# Tuning a minibinder against a bacterial ABC transporter substrate-binding protein

The starting design is a 69-residue helical minibinder that rests mainly on the helices of a bacterial ABC transporter substrate-binding protein.

Target sequence: MRTFVDQLDRELTIENPPKRIVSLVPSQTELLVDLQLENAICGVTKFCVHPPDLKKQKQVVGGTKQVNADKIAELGPDIILCNKEENTPEIVYELEKIAPVHVSDIKTIDDSLELIREYGEIFETREKASEIVRDIDDQRKDFLKFMEGKPE

Starting design: SDVSSRYSRSFLEEAREELARPRLSLVRRHLMGGFGPDEAKELEARAESPEVKELARVYWAVLEEEARQ

Here is the predicted structure of the unmutated complex.
Amino acid sequence: MRTFVDQLDRELTIENPPKRIVSLVPSQTELLVDLQLENAICGVTKFCVHPPDLKKQKQVVGGTKQVNADKIAELGPDIILCNKEENTPEIVYELEKIAPVHVSDIKTIDDSLELIREYGEIFETREKASEIVRDIDDQRKDFLKFMEGKPE
Amino acid sequence: SDVSSRYSRSFLEEAREELARPRLSLVRRHLMGGFGPDEAKELEARAESPEVKELARVYWAVLEEEARQ
Repeated sequence: MRTFVDQLDRELTIENPPKRIVSLVPSQTELLVDLQLENAICGVTKFCVHPPDLKKQKQVVGGTKQVNADKIAELGPDIILCNKEENTPEIVYELEKIAPVHVSDIKTIDDSLELIREYGEIFETREKASEIVRDIDDQRKDFLKFMEGKPE
Repeated sequence: SDVSSRYSRSFLEEAREELARPRLSLVRRHLMGGFGPDEAKELEARAESPEVKELARVYWAVLEEEARQ
């Protein structure tokens, strides 16, 4: 039994590394694939565009501002992944009746790094998560250096 | 004036390549929640971190320049 705190300071309790993931945020779905968790994804939204064919392989459980809670419940997820800007508090409350819910809130690049590290802990993909974080730090530094070398 | 006019074409070409790198693209999508120039403009306006503001403004400019081509 492990307890985590999401980016809205909400607690969630997870017994085992989740094996049936419903991801309601396209960019977080992309992160799951990068963490080599594609086989654990059982539900996505219609706006999942990366990788290009994923939504053809997974159940589509929602759109822009709505989700199909009955369909999500039928999938039997052991975690549901949300974002503050894309998923209303009302949706989050409803989904908590089905499975633990993790809500992200990404305002800075460091918030994104925090999310990646936390997924590494939740899904026990720490080595890959660390690799992705290092790659982001490197690309972030390169971009900032590029900006410093070029006047407007 | 439009945002892309603040930068040279050669700057925007290099910026496009930097911003297209896979891991930076992932972080950018985490920040924007979308894919278009409206989302980049909105991120630039709401961001409080100078780093994020600058990233958003440059990406907005890249998208604007692409739309002209």

Binder helix 1 lies over the target's F146. Helix 2 runs from the target's Q139 and D135 to a patch around I106 and S112, while helix 4 covers the target's R140, F143 and M147.

Nothing here is measured in a lab: every structure is modelled, and every outcome is a computed estimate of interface quality. Each variant is compared with the parent sequence, the best design up to that point, and replacements always refer to the binder.

## 1. What do R23W, F35W and V52L do?

Predicted binding is much weaker, and the variant has no reliable placement. R23 forms salt bridges with the target's D34 and D135, which tryptophan cannot do. That loss is a plausible cause, but V52 also touches the target's T108 and F35 grazes its V49.

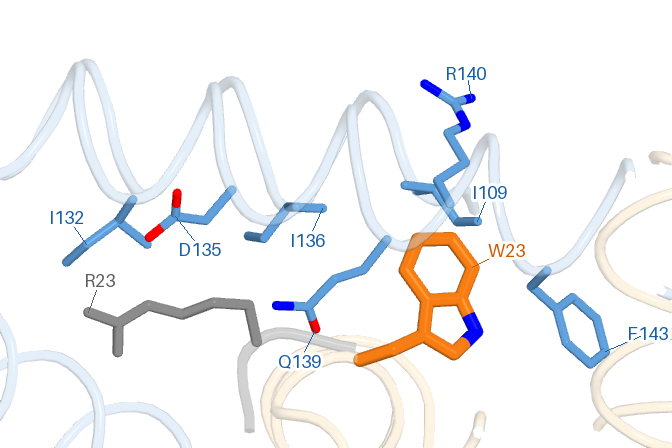
R23W laid onto the parent's pose near target I132, D135 and Q139, with the old side chain gray, the new one orange and target residues blue. The close-ups each come from a single predicted structure, whose polar contacts are dashed; the text counts only contacts that most of the models share.

## 2. How do R6Q and E18R fare?

Predicted affinity is higher, and this becomes the parent sequence. E18 only rests against the target's F146, whereas R18 also reaches F143 and forms a salt bridge with D142. Swapping an acid for a base beside that aspartate probably helps, although Q6, which brushes the target's E152, may contribute.

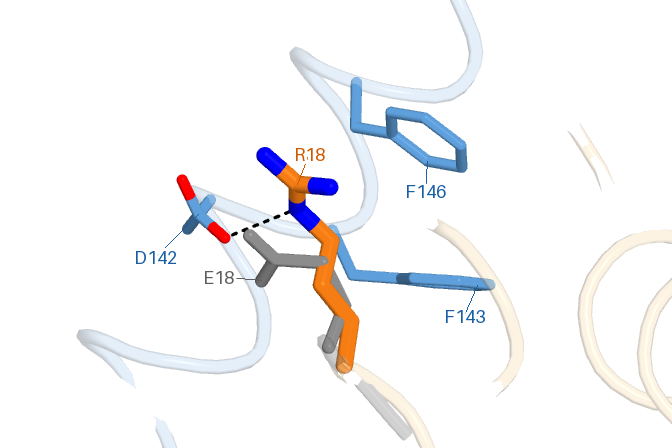
E18R with target D142, F143 and F146.

## 3. What follows from R23Y and L31Q?

The pair is predicted to be severely damaging, leaving no dependable pose. Tyrosine lacks the charge for R23's salt bridges, and glutamine puts a polar amide where L31 lies against the target's I106, K107 and T108. Either could be responsible.

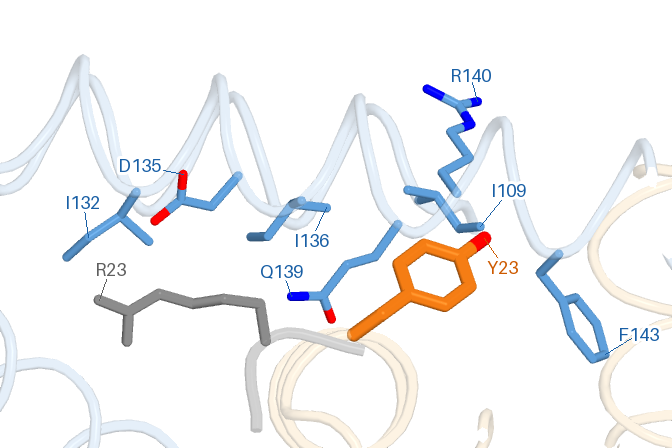
R23Y laid onto the parent's pose near target I132, D135 and Q139.

## 4. What is the effect of F11Q and E14L?

Predicted binding is weaker. F11 contacts the target's F146 and P151, but Q11 only skims F146. L14 keeps E14's contact with that ring. Reduced nonpolar contact at position 11 may matter, though the two replacements are not separated.

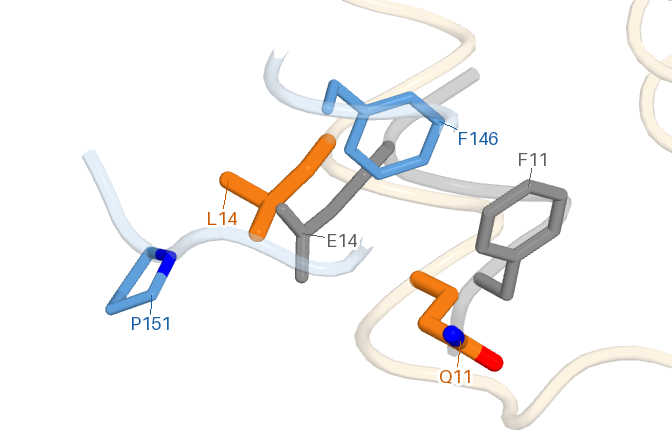
F11Q and E14L with target F146 and P151.

## 5. How does the design respond to P22S and L26F?

Predicted affinity is much lower. S22 gains contact with the target's Q139, and F26 extends beyond L26's partner, target E30, to L31, I116 and I136. Meanwhile, binder R21 loses its salt bridge to the target's D142. The larger ring or the loss of proline may shift helix 2, so added contact need not mean a better fit.

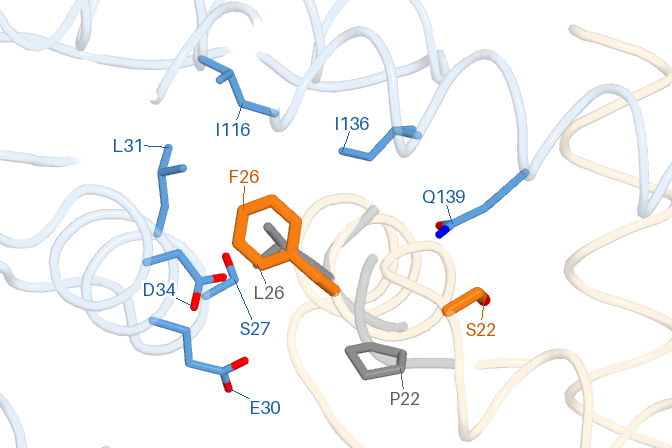
L26F and P22S with target E30, L31, I116, I136 and Q139.

## 6. What happens with V3L, L24S and D38E?

These are predicted to be highly damaging, and the binder's position becomes uncertain. V3 and D38 have no lasting target contact, so suspicion falls on L24, which leans on the target's F143. Serine may be too small and polar for that site.

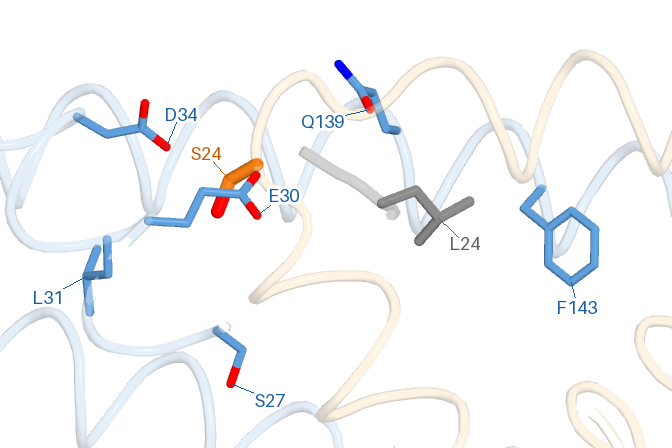
L24S laid onto the parent's pose near target Q139 and F143.

## 7. What do R18N and E51K do?

Predicted binding is far weaker, with no trustworthy pose. Asparagine cannot keep R18's salt bridge to the target's D142. Lysine replaces E51's attraction to the target's R140 with a like charge. Both losses could count.

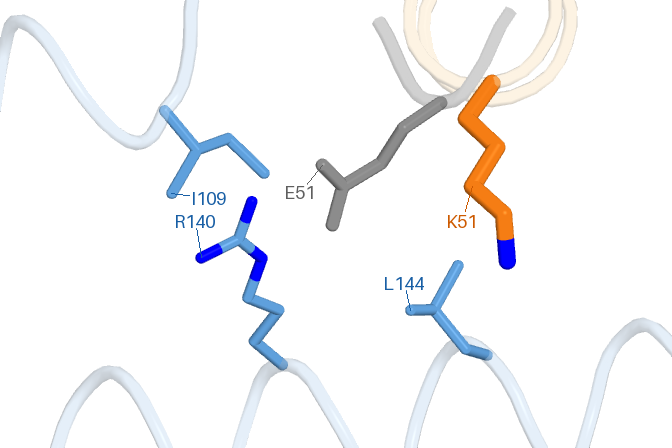
E51K laid onto the parent's pose near target I109, R140 and L144.

## 8. How do E54L and V58A fare?

The pair is predicted to be advantageous and joins the parent sequence. Both positions keep their partners: target M147 for L54, and F143 and M147 for A58. Leucine may suit methionine better than glutamate does, and alanine favors a helix, but the contacts alone do not explain the gain.

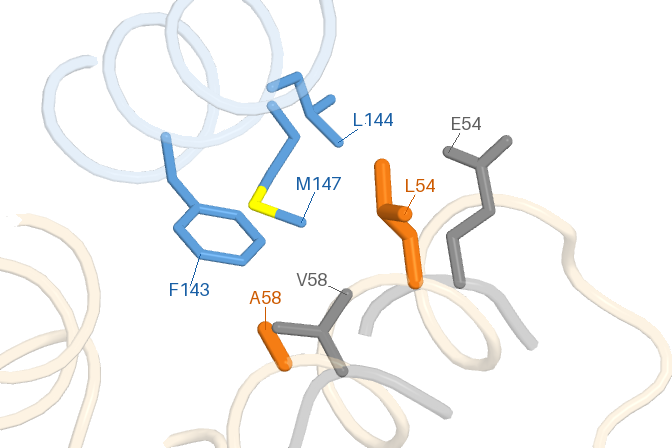
V58A and E54L with target F143, L144 and M147.

## 9. What follows from S8M, R29Y and L55F?

Predicted affinity is much lower. Y29 trades R29's salt bridge with the target's E30 for contact with P26 and S27, and M8 loses S8's faint target contacts. F55 stays on the target's F143, but binder L24 loses both that ring and its backbone hydrogen bond to target Q139. Crowding around F143 is one possible cause.

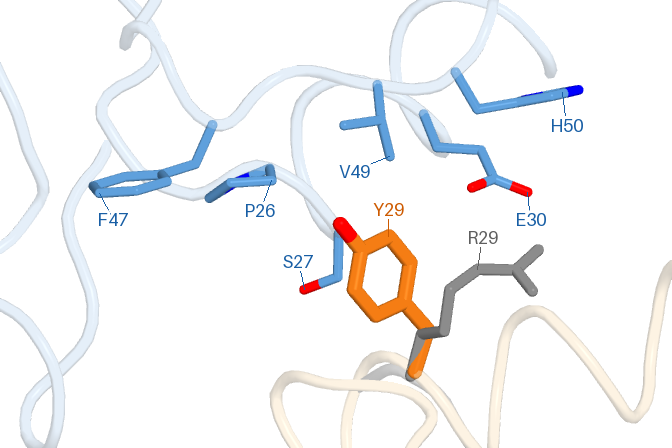
R29Y with target P26, S27, E30 and H50.

## 10. What is the effect of L24V, R29S and H30M?

Predicted binding is stronger, and all three enter the parent sequence. V24 retains only the target's Q139 as a partner, and S29 gives up the salt bridge to target E30. M30 exchanges histidine's hydrogen bond to the target's S112 for packing among L31, I106, S112 and L115. A flexible, nonpolar side chain plausibly suits this largely hydrophobic pocket.

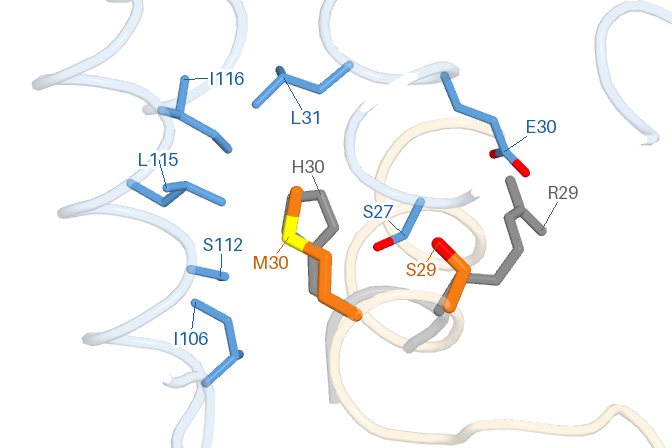
H30M and R29S with target E30, L31, I106, S112 and L115.

## 11. What happens with S29R, M30H and E42R?

Predicted affinity is lower. R29 regains its salt bridge to the target's E30 and H30 its hydrogen bond to S112, but methionine's contacts with target L31 and L115 disappear. Position 42 stays clear of the target. The polar bonds apparently fail to repay the lost packing.

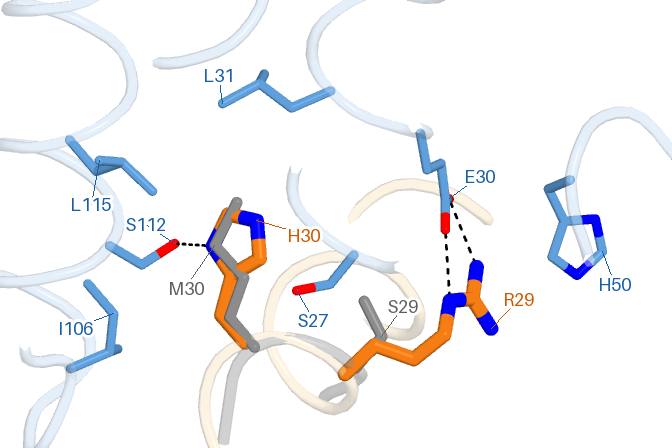
M30H and S29R with target E30, L31, S112 and L115.

## 12. How do M30H and Y59R fare?

This combination is predicted to be damaging. Position 59 has no steady target contact as either residue, while H30 again misses the target's L31 and L115. Position 30 is the likelier cause.

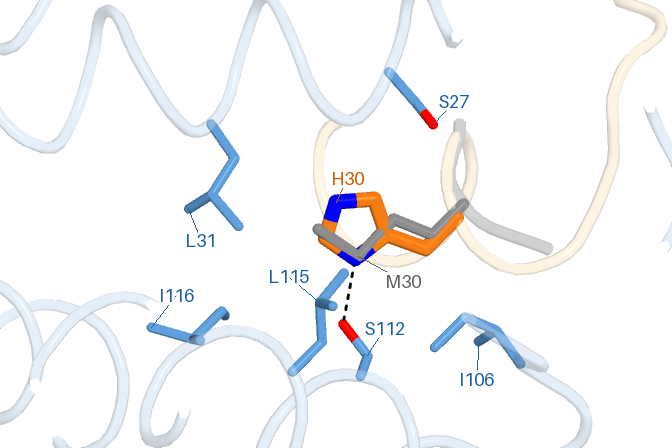
M30H with target L31, I106, S112 and L115.

## 13. What do S29R and M30H do on their own?

Predicted binding is weaker, so the decline in variant 11 does not require E42R. R29 pairs with the target's E30, and H30 also reaches I116, yet the target's L31 and L115 again lose their contact with position 30.

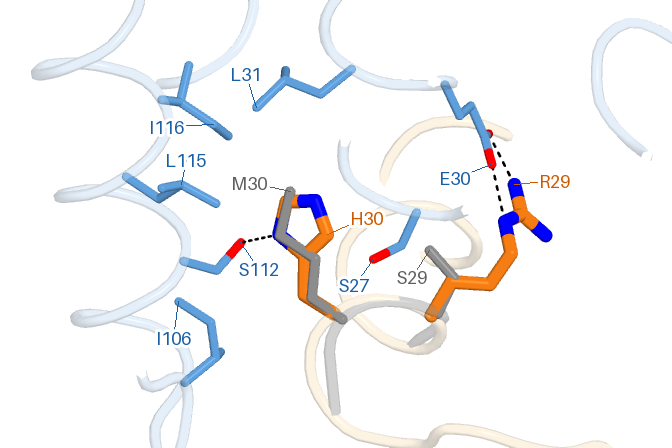
M30H and S29R with target E30, L31, S112, L115 and I116.

## 14. What follows from V24L and M30H?

Predicted affinity is lower. L24 recovers contact with the target's R140 and F143 and a backbone hydrogen bond to Q139. These gains seem not to offset having histidine in methionine's pocket.

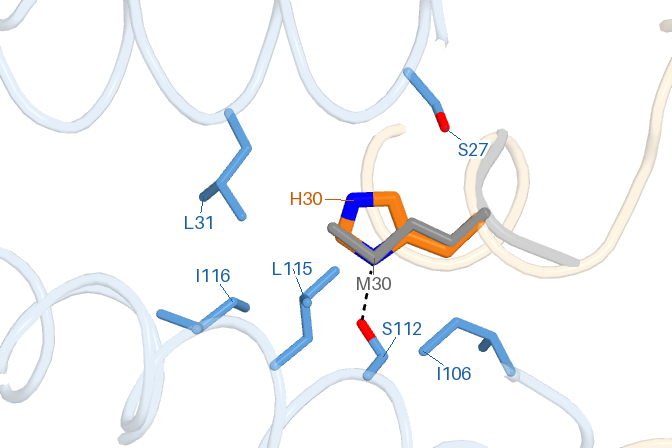
M30H with target L31, I106, S112 and L115.

## 15. What is the effect of V24L and S29R?

The pair is predicted to be tolerated, with little change, and the parent sequence stays. L24 regains the target's F143, and R29 its salt bridge to target E30. Each replacement accompanies a decline when paired with M30H, yet together they are neutral with M30 present. This points to methionine as the source of variant 10's gain.

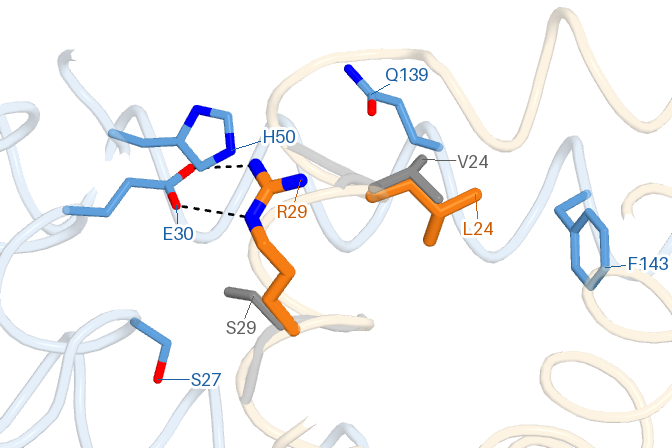
S29R and V24L with target E30, H50, Q139 and F143.

## 16. How does the design respond to E14I, R21Y and E51K?

Predicted binding is much weaker, and no clear pose emerges. I14 alters a contact with the target's F146, Y21 cannot form R21's salt bridge to D142, and K51 again brings positive charge to the site of target R140. The charge changes are the likelier causes.

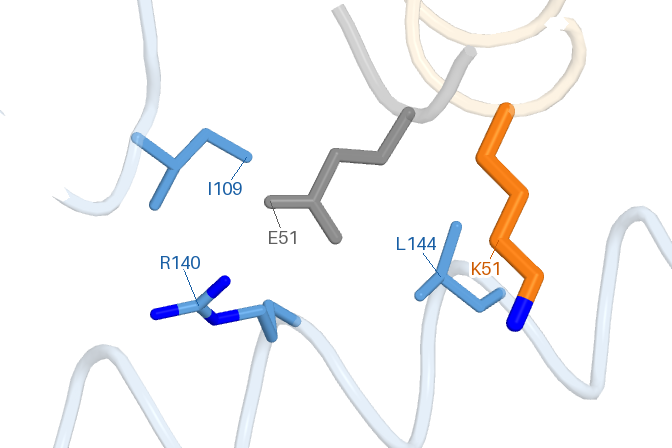
E51K laid onto the parent's pose near target I109, R140 and L144.

## 17. What do L31Q and R57Q do?

They are predicted to be strongly damaging. Q31 forms hydrogen bonds to the target's T108 backbone and S112, but loses leucine's packing along I106, K107 and T108. Position 57 makes no lasting target contact, so this loop probably prefers a nonpolar partner, consistent with variant 3.

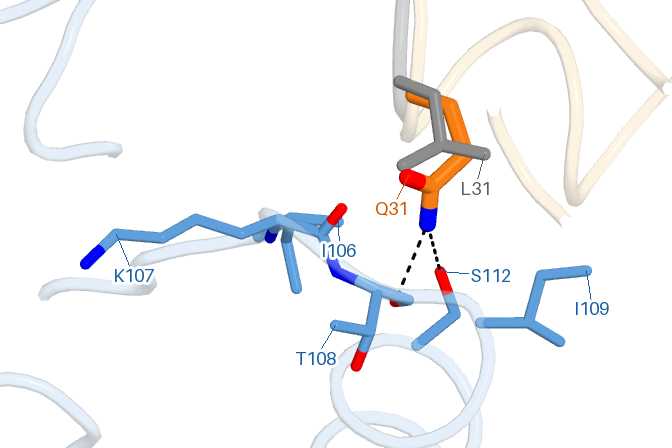
L31Q with target I106, K107, T108 and S112.

## 18. How do F11A and E51D fare?

Predicted affinity is about unchanged, and the parent sequence is retained. D51 preserves the salt bridge to the target's R140. A11 keeps target K150 but loses F146 and M147. The ring at position 11 thus looks dispensable here, so variant 4 may instead reflect glutamine's polarity or E14L.

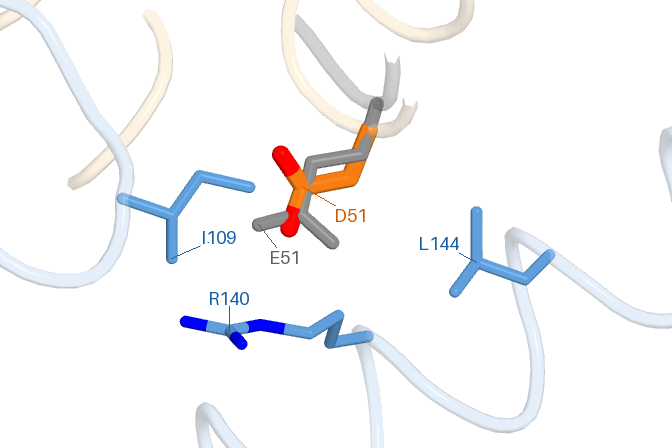
E51D with target I109, R140 and L144.

## 19. What happens with L19Y, R21L and L26D?

Predicted binding is far weaker, without a settled pose. L21 cannot pair with the target's D142, and D26 puts a charge where leucine meets target L31, near the acidic E30. Y19 adds bulk near the target's F143. Any of these could contribute.

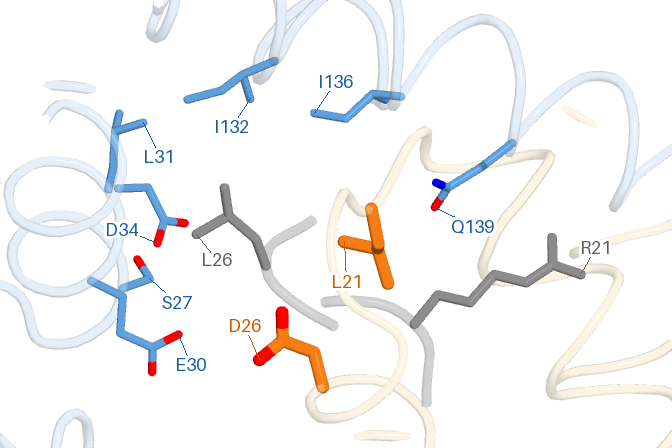
R21L and L26D laid onto the parent's pose near target E30, L31, D34 and Q139.

## The resulting design

Variant 10 is the best overall, carrying R6Q, E18R, L24V, R29S, H30M, E54L and V58A. Its interface is modelled with confidence, and its predicted binding is much stronger than the starting design's.

Final design: SDVSSQYSRSFLEEARERLARPRVSLVRSMLMGGFGPDEAKELEARAESPEVKLLARAYWAVLEEEARQ

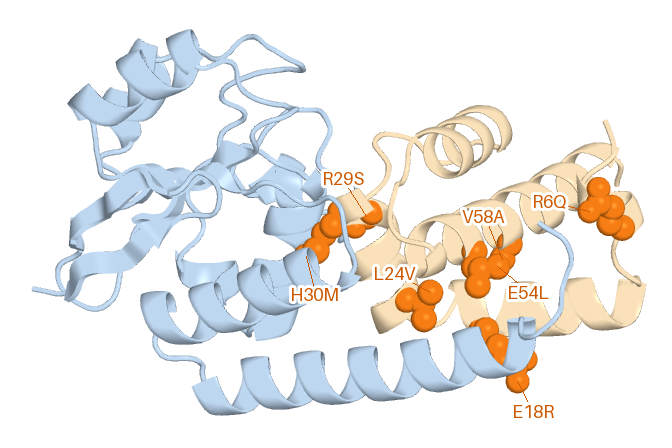
The final complex, with the target pale blue, the binder pale orange and side chains that differ from the start shown as orange spheres.

## What this target wants from a binder

The predictions favor nonpolar packing from helix 2. The best-supported choice is methionine at binder position 30, among the target's L31, I106, S112 and L115. Leucine at 31 suits the target's I106–T108 loop. Histidine and glutamine at these respective positions fare worse despite their hydrogen bonds.

They also favor matched charges, although the evidence comes from combined replacements. Binder arginines at 18 and 21 meet the target's D142, arginine at 23 meets D34 and D135, and either acid at 51 meets R140. The salt bridge from position 29 appears optional.

Modest nonpolar side chains fit elsewhere: valine or leucine at 24, leucine at 26, 54 and 55, and alanine at 58. The predictions caution against neutralizing the arginines at 18, 21 and 23, placing lysine at 51 or serine at 24, adding aromatic bulk at 26 or 55, and putting an acid at 26.